# Reading a minibinder interface on an ABC transporter ATPase

How can a small helical protein grip a surface that mixes exposed hydrophobic side chains with acidic and basic ones? It must cover the greasy parts while giving charged and polar groups partners to replace the water they lose. That is the problem posed by this site on an ABC transporter ATPase from Corynebacterium doosanense, whose sequence here may represent a single domain.

Target sequence: MPVSTRSTETPEAPPAQAACFHVTDLIVSRKQSGPALTFDTAPGLTLLHHERENFATSLSLALAGRMRTASGTIALETAHGTYDTPRQRFPHVALAGAAEVDRLERLVPTEEIVREQIAWQQPAFRRAPRRALEDTRYTRWAEIMGLDIRPSAPPSDLPVLDRFRLRVVLGMIARPEADILVVDDLDQVKNAVARDQILAGLHRLSATLPVVASTVNSDDDGRATAVVTLLSGTEA

Starting design, a 72-residue minibinder with two helices: DIDSLIALIKLELLLKKILRQFRRFLRRREEEGGDDDDSDDDYQRFLKFLKNMFRDAYNKFWAQNFDDDDDD

Folding the sequences together gives this model.
């Protein structure tokens, strides 16, 4: 059993979902120069360990149903069904860390960013919260990730660690009923100690739903439940 | 570019930015003596309009670019 009792501040969350990806003979784009990818993810935190981040983002987008692939299959297996196409997977996959998806506006107070995400996600007839960083839709995920920031602070005032944590939190606010979270490119956080703190947060989050994260770095502190090594002809 | 939803995702981000600017406008109007209930109604109508625009763009994008066959 992975670390179910290691944190005294872990919220009382539902059991981890068992959702996983089954990837078969996948060519992500016509420009892929490595072998077709075949792998499965596991419950908990799965790391996709590969040499180059370029294909990492395309793979993250494809897993998340945000990009078509050249060939092969991606199936998201959940307790409620299996979703084999990008359109079917799209609503069931939360995504964080993909710069084209979740770039933060540097000068906007964090509370406004969070309020906006809540307003966009919720039914249009509901009012957005005035104190968005006190709303449980934010605090639930922020506590898990270790994020504690002043509402008036814009992303430009935050350390890289907290900016990445915020992107994860915003991804979960955007898809609170997602079956799985895909996190693109942990290596955006260059400092190894900070990157380990992200992994620790993702490990805690994986008690709530499976998390799949890409990286070129090893999991030296054993945060992941599973590590999938991705073969690439261009990594040699 | 050719097989991704990047353009659609950028549209969503733009619409969120527009919504935020509208909320700031409504707050200034309230501070200048405007009615809070009118501003809330205006906000909700605009939010619904923007979400409908995005939904229509989303459905068109899938129909034109991704909604052919299930992947093999």
């Amino acid at each position: 059993m992975p670390v179910s009792t290691r944190s005294t501040e872990t919220p009382e969350a539902p059991p981890a979902q068992a959702a996983c990806f089954h990837v078969t003979d996948l060519i992500v784009s016509r420009k892929q120069s490595g072998p077709a990818l075949t792998f499965d993810t596991a419950p908990g935190l799965t790391l996709l360990h590969h040499e180059r981040e370029n294909f990492a983002t395309s793979l993250s987008l494809a897993l998340a149903g945000r990009m078509r692939t050249a060939s092969g299959t991606i199936a998201l297996e959940t307790a409620h069904g299996t979703y084999d196409t990008p359109r079917q997977r799209f609503p069931h996959v939360a995504l964080a860390g993909a710069a084209e998806v979740d770039r933060l506006e540097r000068l906007v107070p964090t509370e406004e960013i969070v309020r906006e995400q809540i307003a966009w996600q919720q039914p249009a007839f509901r009012r957005a919260p005035r104190r968005a960083l006190e709303d449980t839709r934010y605090t639930r995920w922020a506590e898990i990730m270790g994020l504690d920031i002043r509402p008036s602070a814009p992303p430009s005032d935050l350390p890289v660690l907290d900016r990445f944590r915020l992107r994860v939190v915003l991804g979960m606010i955007a898809r609170p009923e997602a079956d799985i979270l895909v996190v693109d490119d942990l290596d955006q956080v260059k400092n190894a100690v900070a990157r380990d703190q992200i992994l620790a947060g993702l490990h805690r989050l994986s008690a709530t739903l499976p998390v799949v994260a890409s990286t070129v770095n090893s999991d030296d502190d054993g945060r992941a439940t599973a590590v999938v090594t991705l073969l690439s002809g261009t990594e040699a | 570019d050719i097989d991704s939803l990047i353009a659609l995702i950028k549209l969503e981000l733009l619409l969120k930015k527009i919504l935020r600017q509208f909320r700031r406008f409504l707050r200034r109007r309230e501070e200048e003596g405007g009615d809070d209930d009118d501003s809330d109604d205006d906000y909700q109508r605009f939010l619904k309009f923007l979400k409908n625009m995005f939904r229509d763009a989303y459905n068109k994008f899938w129909a034109q670019n991704f909604d052919d066959d299930d992947d093999d």

All structures and binding effects below come from computational prediction, not from experiment. Each mutant is compared with the parent sequence, meaning the best design up to that point.

## 1. K51Y

Q: What happens when K51Y puts an aromatic ring in place of a lysine in the binder's second helix?

A: Predicted affinity is far lower, and the parent sequence stays. The binder's Lys51 lies against target Trp120 and hydrogen-bonds to the backbone of Trp120 and Gln122. The mutant cannot be placed reliably on the target. A rigid ring probably cannot copy lysine's pairing of a flexible hydrocarbon stem with a charged donor tip.

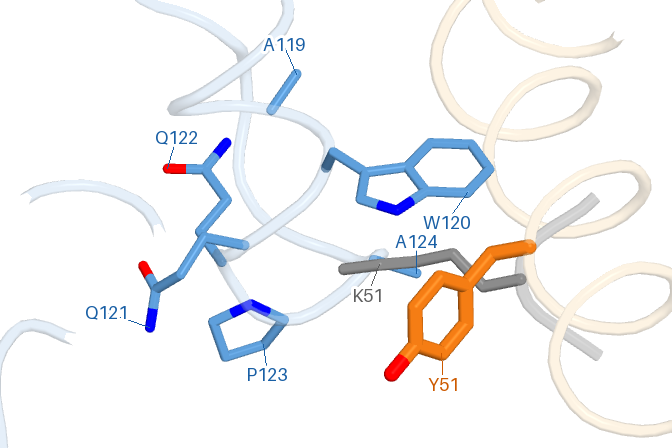
K51Y beside target Trp120, Gln122 and their neighbors, with the old side chain gray, the new one orange and target residues blue. Throughout, dashed lines are the polar contacts of just the one model drawn; the text counts only contacts that most of the models share.

## 2. K16N

Q: How does the binder respond to K16N, in its first helix?

A: The substitution is predicted to diminish binding sharply and is dropped. The binder's Lys16 rests against target Glu116 and Trp120 and hydrogen-bonds to Gln117. With asparagine, no trustworthy binding arrangement emerges. Asparagine can form hydrogen bonds, but it may be too short to span these residues, and it is less comfortable in a helix.

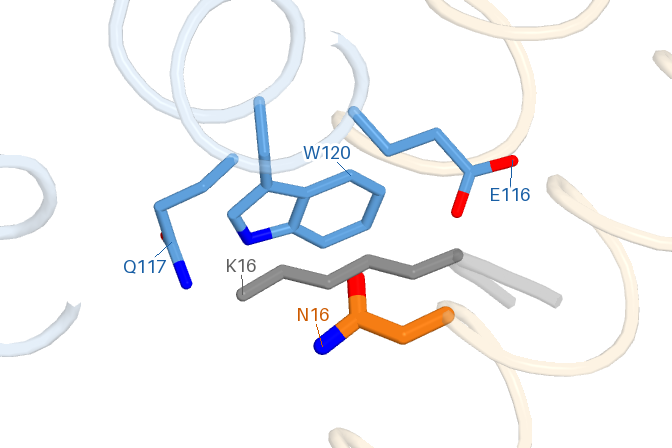
K16N with target Glu116, Gln117 and Trp120.

## 3. K16A/F54Y/F66R

Q: What is the combined effect of K16A/F54Y/F66R?

A: The predicted effect is negative, so none is kept. Alanine removes the long side chain at binder position 16. Tyrosine adds a hydroxyl to Phe54, which touches target Trp120, and arginine replaces Phe66 beside target Arg68, risking charge repulsion. The mutant's position on the target is uncertain, and no single substitution can be blamed.

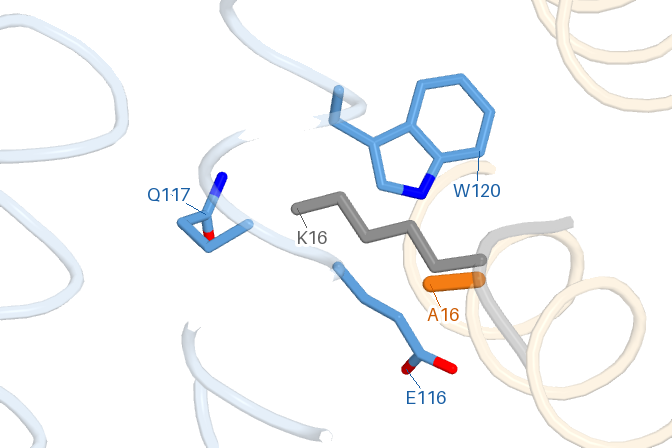
K16A with target Glu116, Gln117 and Trp120.

## 4. F54M

Q: What follows when F54M exchanges a ring for a flexible chain in the second helix?

A: Predicted affinity is higher, and this mutant becomes the parent sequence. The binder's Phe54 sits against target Trp120, whereas Met54 only grazes it. Elsewhere, binder Leu19 takes over from Leu15 against Trp120, Ile9 reaches target Arg66, and Leu13 reaches target Val101.

There are costs: binder Lys17 loses its salt bridge to target Glu105, and Gln44 its hydrogen bond to the target's Arg126 backbone. The benefit may come from methionine letting the first helix settle differently.

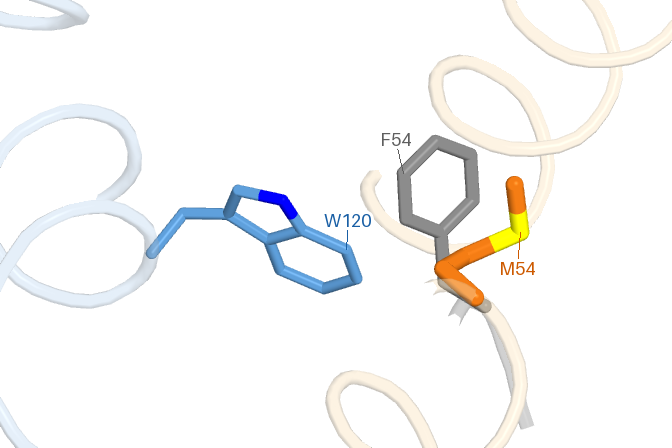
F54M with target Trp120.

## 5. L50W/K51P/D68A

Q: How does the mutant L50W/K51P/D68A fare?

A: It is predicted to diminish binding greatly, and is discarded. The binder's Leu50 and Lys51 both touch target Trp120, while its loop residue Asp68 has no lasting target contact. The mutant has no dependable bound structure. Proline removes the lysine's hydrogen-bonding tip and tends to break helices, and tryptophan could crowd the site, but their effects cannot be separated.

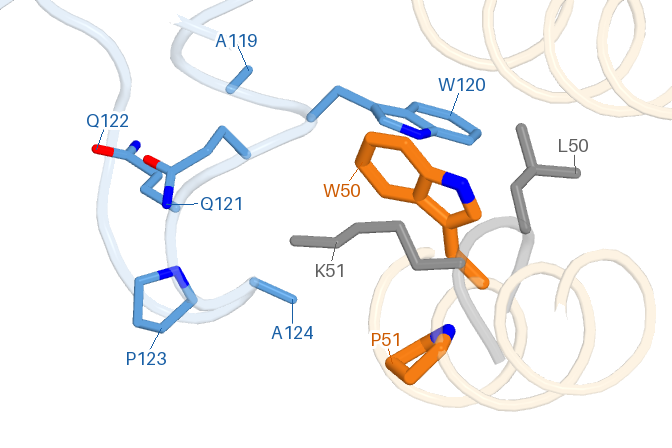
K51P and L50W near target Trp120 and Gln122, with the mutant laid onto the earlier design's pose.

## 6. L47F/L50M/D68L

Q: What comes of the hydrophobic substitutions L47F/L50M/D68L?

A: Predicted affinity is lower, leaving the parent sequence unchanged. Binder Phe47 keeps the leucine's contacts with target Ala119 and Trp120 and adds Ala124. Met50, however, scarcely reaches Trp120, and binder position 68 still lacks a steady partner. Looser packing at position 50 is one possible cause, though it is not tested alone.

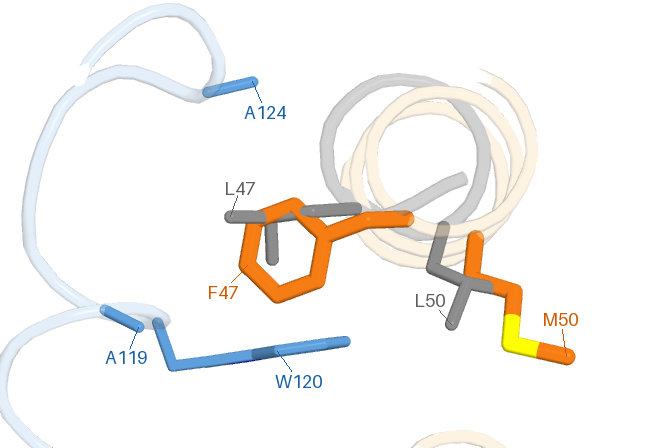
L47F and L50M with target Ala119, Trp120 and Ala124.

## 7. I2A

Q: What does I2A do at the binder's N-terminus?

A: Predicted affinity is essentially unchanged, and the substitution is not adopted. Isoleucine and alanine at this loop position both merely brush target Arg68, so the larger side chain apparently contributes little.

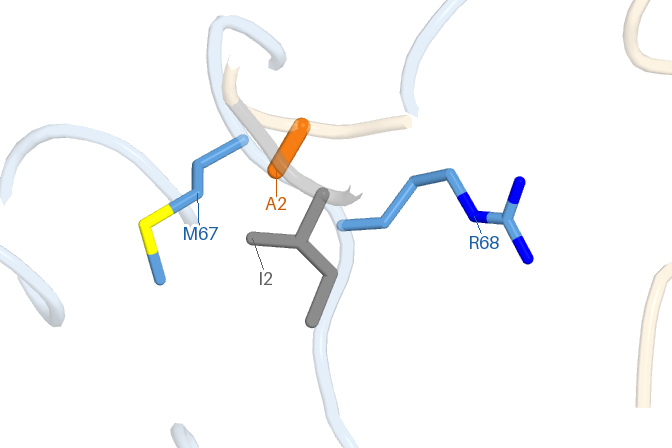
I2A with target Met67 and Arg68.

## 8. K51L

Q: What results from K51L, which places an aliphatic side chain in the second helix?

A: The predicted effect is strongly negative, so the binder keeps Lys51. No reliable complex is modelled. Leucine suits a helix and could in principle lie against target Trp120, but its side chain cannot hydrogen-bond to the backbone of Trp120 and Gln122. Hydrophobic character alone seems insufficient here.

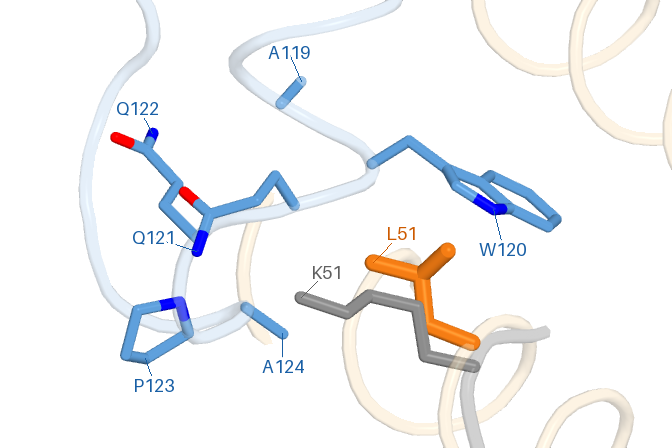
K51L beside target Trp120, Gln122 and their neighbors.

## 9. K48Q

Q: How does K48Q, which removes a positive charge from the second helix, affect the design?

A: The predicted effect is about neutral, and the parent sequence stands. Binder Gln48 touches target Ala124 just as the lysine does, suggesting that this contact needs no charge. Elsewhere, the salt bridge from binder Arg24 to target Glu112 disappears without an evident net cost.

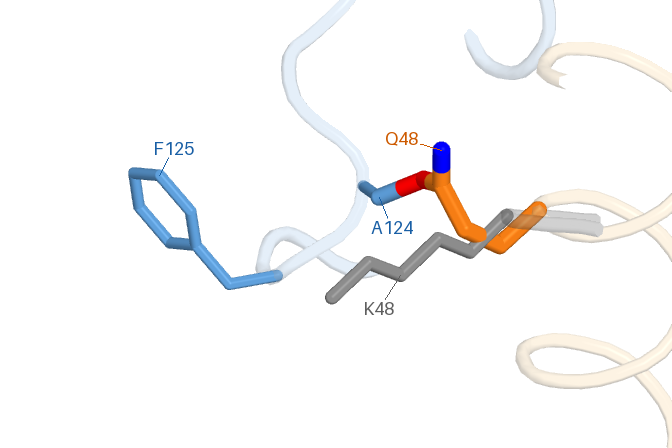
K48Q with target Ala124 and Phe125.

## 10. W62F

Q: What is the effect of the smaller aromatic ring introduced by W62F?

A: It is predicted to boost binding and joins the parent sequence. Binder Phe62 touches the same target residues as the tryptophan: Pro86, Arg87 and Phe90. Nearby, binder Phe66 gains contact with target Met67, and Asp67 forms a salt bridge with target Arg87. Binder Gln44 regains its hydrogen bond to the target's Arg126 backbone, although Leu13 leaves target Val101. The smaller ring may cover its patch while letting neighboring residues fit more closely.

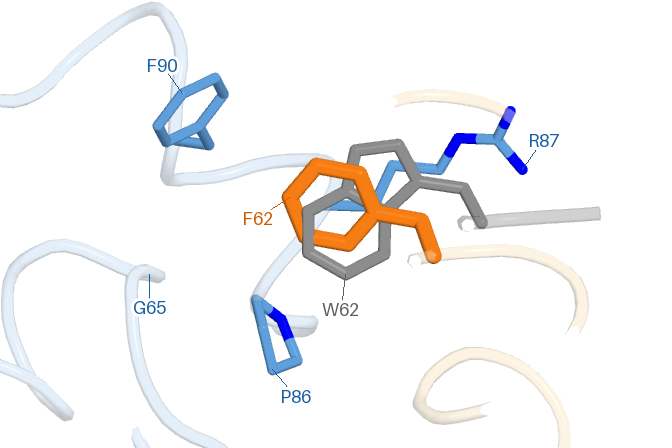
W62F with target Gly65, Pro86, Arg87 and Phe90.

## 11. K51Q

Q: What happens with K51Q, which offers a neutral polar side chain?

A: Predicted affinity is much lower, and the mutant is set aside. Binder Gln51 still hydrogen-bonds to the backbone of target Trp120 and Gln122, but no longer lies against the tryptophan. A regained salt bridge between binder Lys17 and target Glu105 does not compensate. Taken with the tyrosine and leucine mutants, this suggests that the position needs lysine's stem and charged tip together.

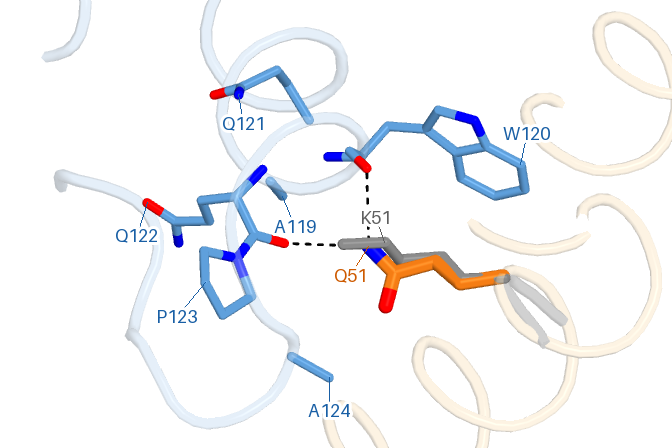
K51Q beside target Trp120, Gln122 and their neighbors.

## 12. I2P/G34A/D40E

Q: How does I2P/G34A/D40E compare with the parent sequence?

A: The predicted effect is positive, and all three substitutions are carried forward. Neither Pro2 nor Ala34, both in binder loops, makes a steady target contact. Glu40, in the second helix, keeps the aspartate's packing and salt bridge with target Arg127. Binder Gln44 and Arg45 now lie against target Phe125, and Gln44 also hydrogen-bonds to its backbone.

Glutamate's extra reach may help this end of the helix settle, and the other substitutions may stiffen the loops. The credit belongs to the set.

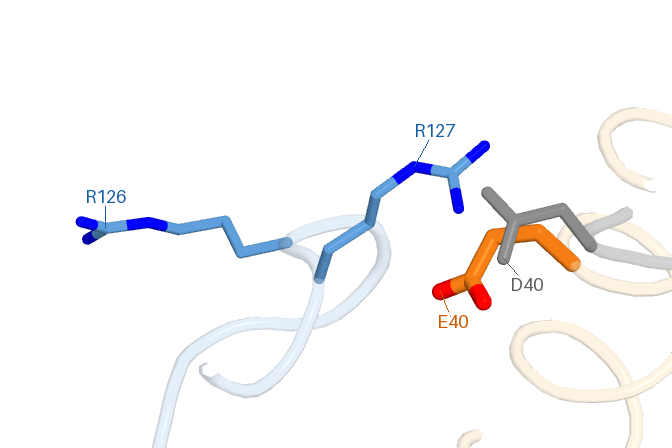
D40E with target Arg126 and Arg127.

## 13. R24H/Y58E/F62Y

Q: Where does R24H/Y58E/F62Y leave the design?

A: This combination is predicted to diminish binding substantially and is not retained. Binder His24 lacks the arginine's salt bridge to target Glu112, and Glu58 hardly touches target Phe90, which Tyr58 covers. Tyr62 hydrogen-bonds to the target's Gly65 backbone and still meets Arg87, but gives up Pro86 and Phe90. Binder Asp3 and Ser4 also lose their holds on target Arg68 and Met67, respectively. Uncovering the hydrophobic patch plausibly contributes, alongside the lost charge pairs.

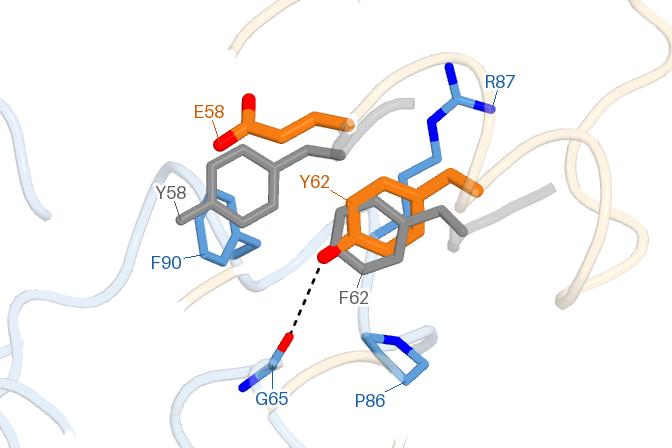
F62Y and Y58E with target Gly65, Pro86, Arg87 and Phe90.

## 14. L5Y

Q: What does L5Y do near the start of the first helix?

A: Predicted affinity is far lower, so Leu5 stays. The binder's leucine touches target Arg66 and Phe90 and makes a backbone-to-backbone hydrogen bond with Arg66. Tyrosine touches target Leu61, Arg66 and Val101 and hydrogen-bonds to Arg66, but loses Phe90 and the backbone pairing.

Binder Pro2 gains contact with target Met67, and Met54 with target Trp120, yet Asp3 and Ser4 again let go of target Arg68 and Met67. The bulkier ring probably pushes the N-terminus out of register.

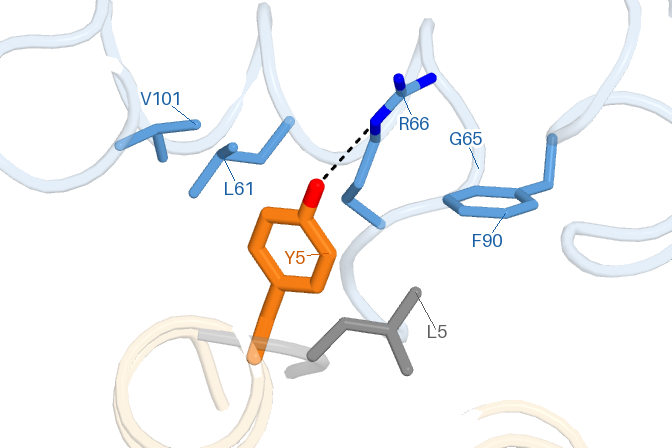
L5Y with target Leu61, Gly65, Arg66, Phe90 and Val101.

## 15. I9P/E40S/F66A

Q: What is the outcome of I9P/E40S/F66A?

A: The predicted effect is strongly negative, and the parent sequence is retained. Binder Pro9, within the first helix, keeps target Val101 but loses Arg66. Ser40 offers target Arg127 a hydrogen bond in place of a salt bridge. Ala66 abandons the phenylalanine's contacts with target Arg66, Met67, Arg68 and Pro86.

The binder shifts, and its Asp3 and Ser4 lose their target contacts. New ones, including a salt bridge from binder Asp41 to target Arg127, do not make up the difference. Helix distortion and lost packing may both matter.

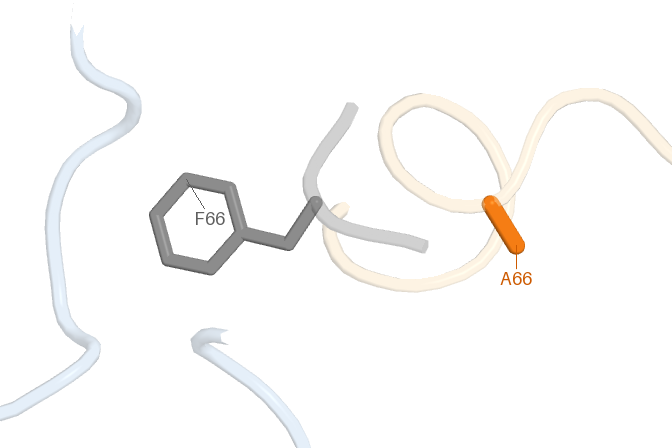
F66A, with the old binder laid onto the new pose and no target residue close enough to be drawn.

## What the target wants

The best design is mutant 12, carrying I2P/G34A/D40E/F54M/W62F. Its predicted affinity is far higher than that of the starting design, and its interface is modelled with confidence.

Final sequence: DPDSLIALIKLELLLKKILRQFRRFLRRREEEGADDDDSEDDYQRFLKFLKNMMRDAYNKFFAQNFDDDDDD

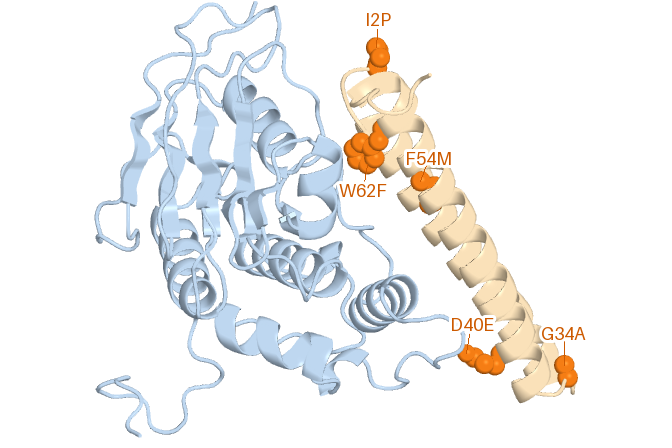
The whole final complex, with the target pale blue, the binder pale orange and side chains that differ from the start as orange spheres.

The predictions favor surrounding target Trp120 with the binder's leucines at 19, 47 and 50, together with Glu12, Lys16 and Lys51. Both lysines combine packing with hydrogen bonding, and Lys51 has the strongest support, since aromatic, aliphatic and neutral polar replacements all fare badly. At binder position 54, methionine is preferred to phenylalanine despite making less direct contact.

Around target Pro86, Phe90 and the Arg66 to Arg68 loop, the favored binder residues are Leu5, Ile9, Tyr58, Phe62 and Phe66, with Asp3 and Ser4 holding the N-terminus against the loop. Size appears to matter: leucine is preferred to tyrosine at 5, and phenylalanine to tryptophan at 62.

Complementary charges complete the modelled interface. Binder Arg20 and Arg24 face the acidic patch around target Glu112, binder Asp37 and Glu40 meet target Arg127, and binder Asp67 meets target Arg87. Binder positions 2 and 48 look more tolerant. The predictions argue against replacing Lys16 or Lys51, dislodging the N-terminus, and combinations that put proline inside a helix or strip away aromatic cover.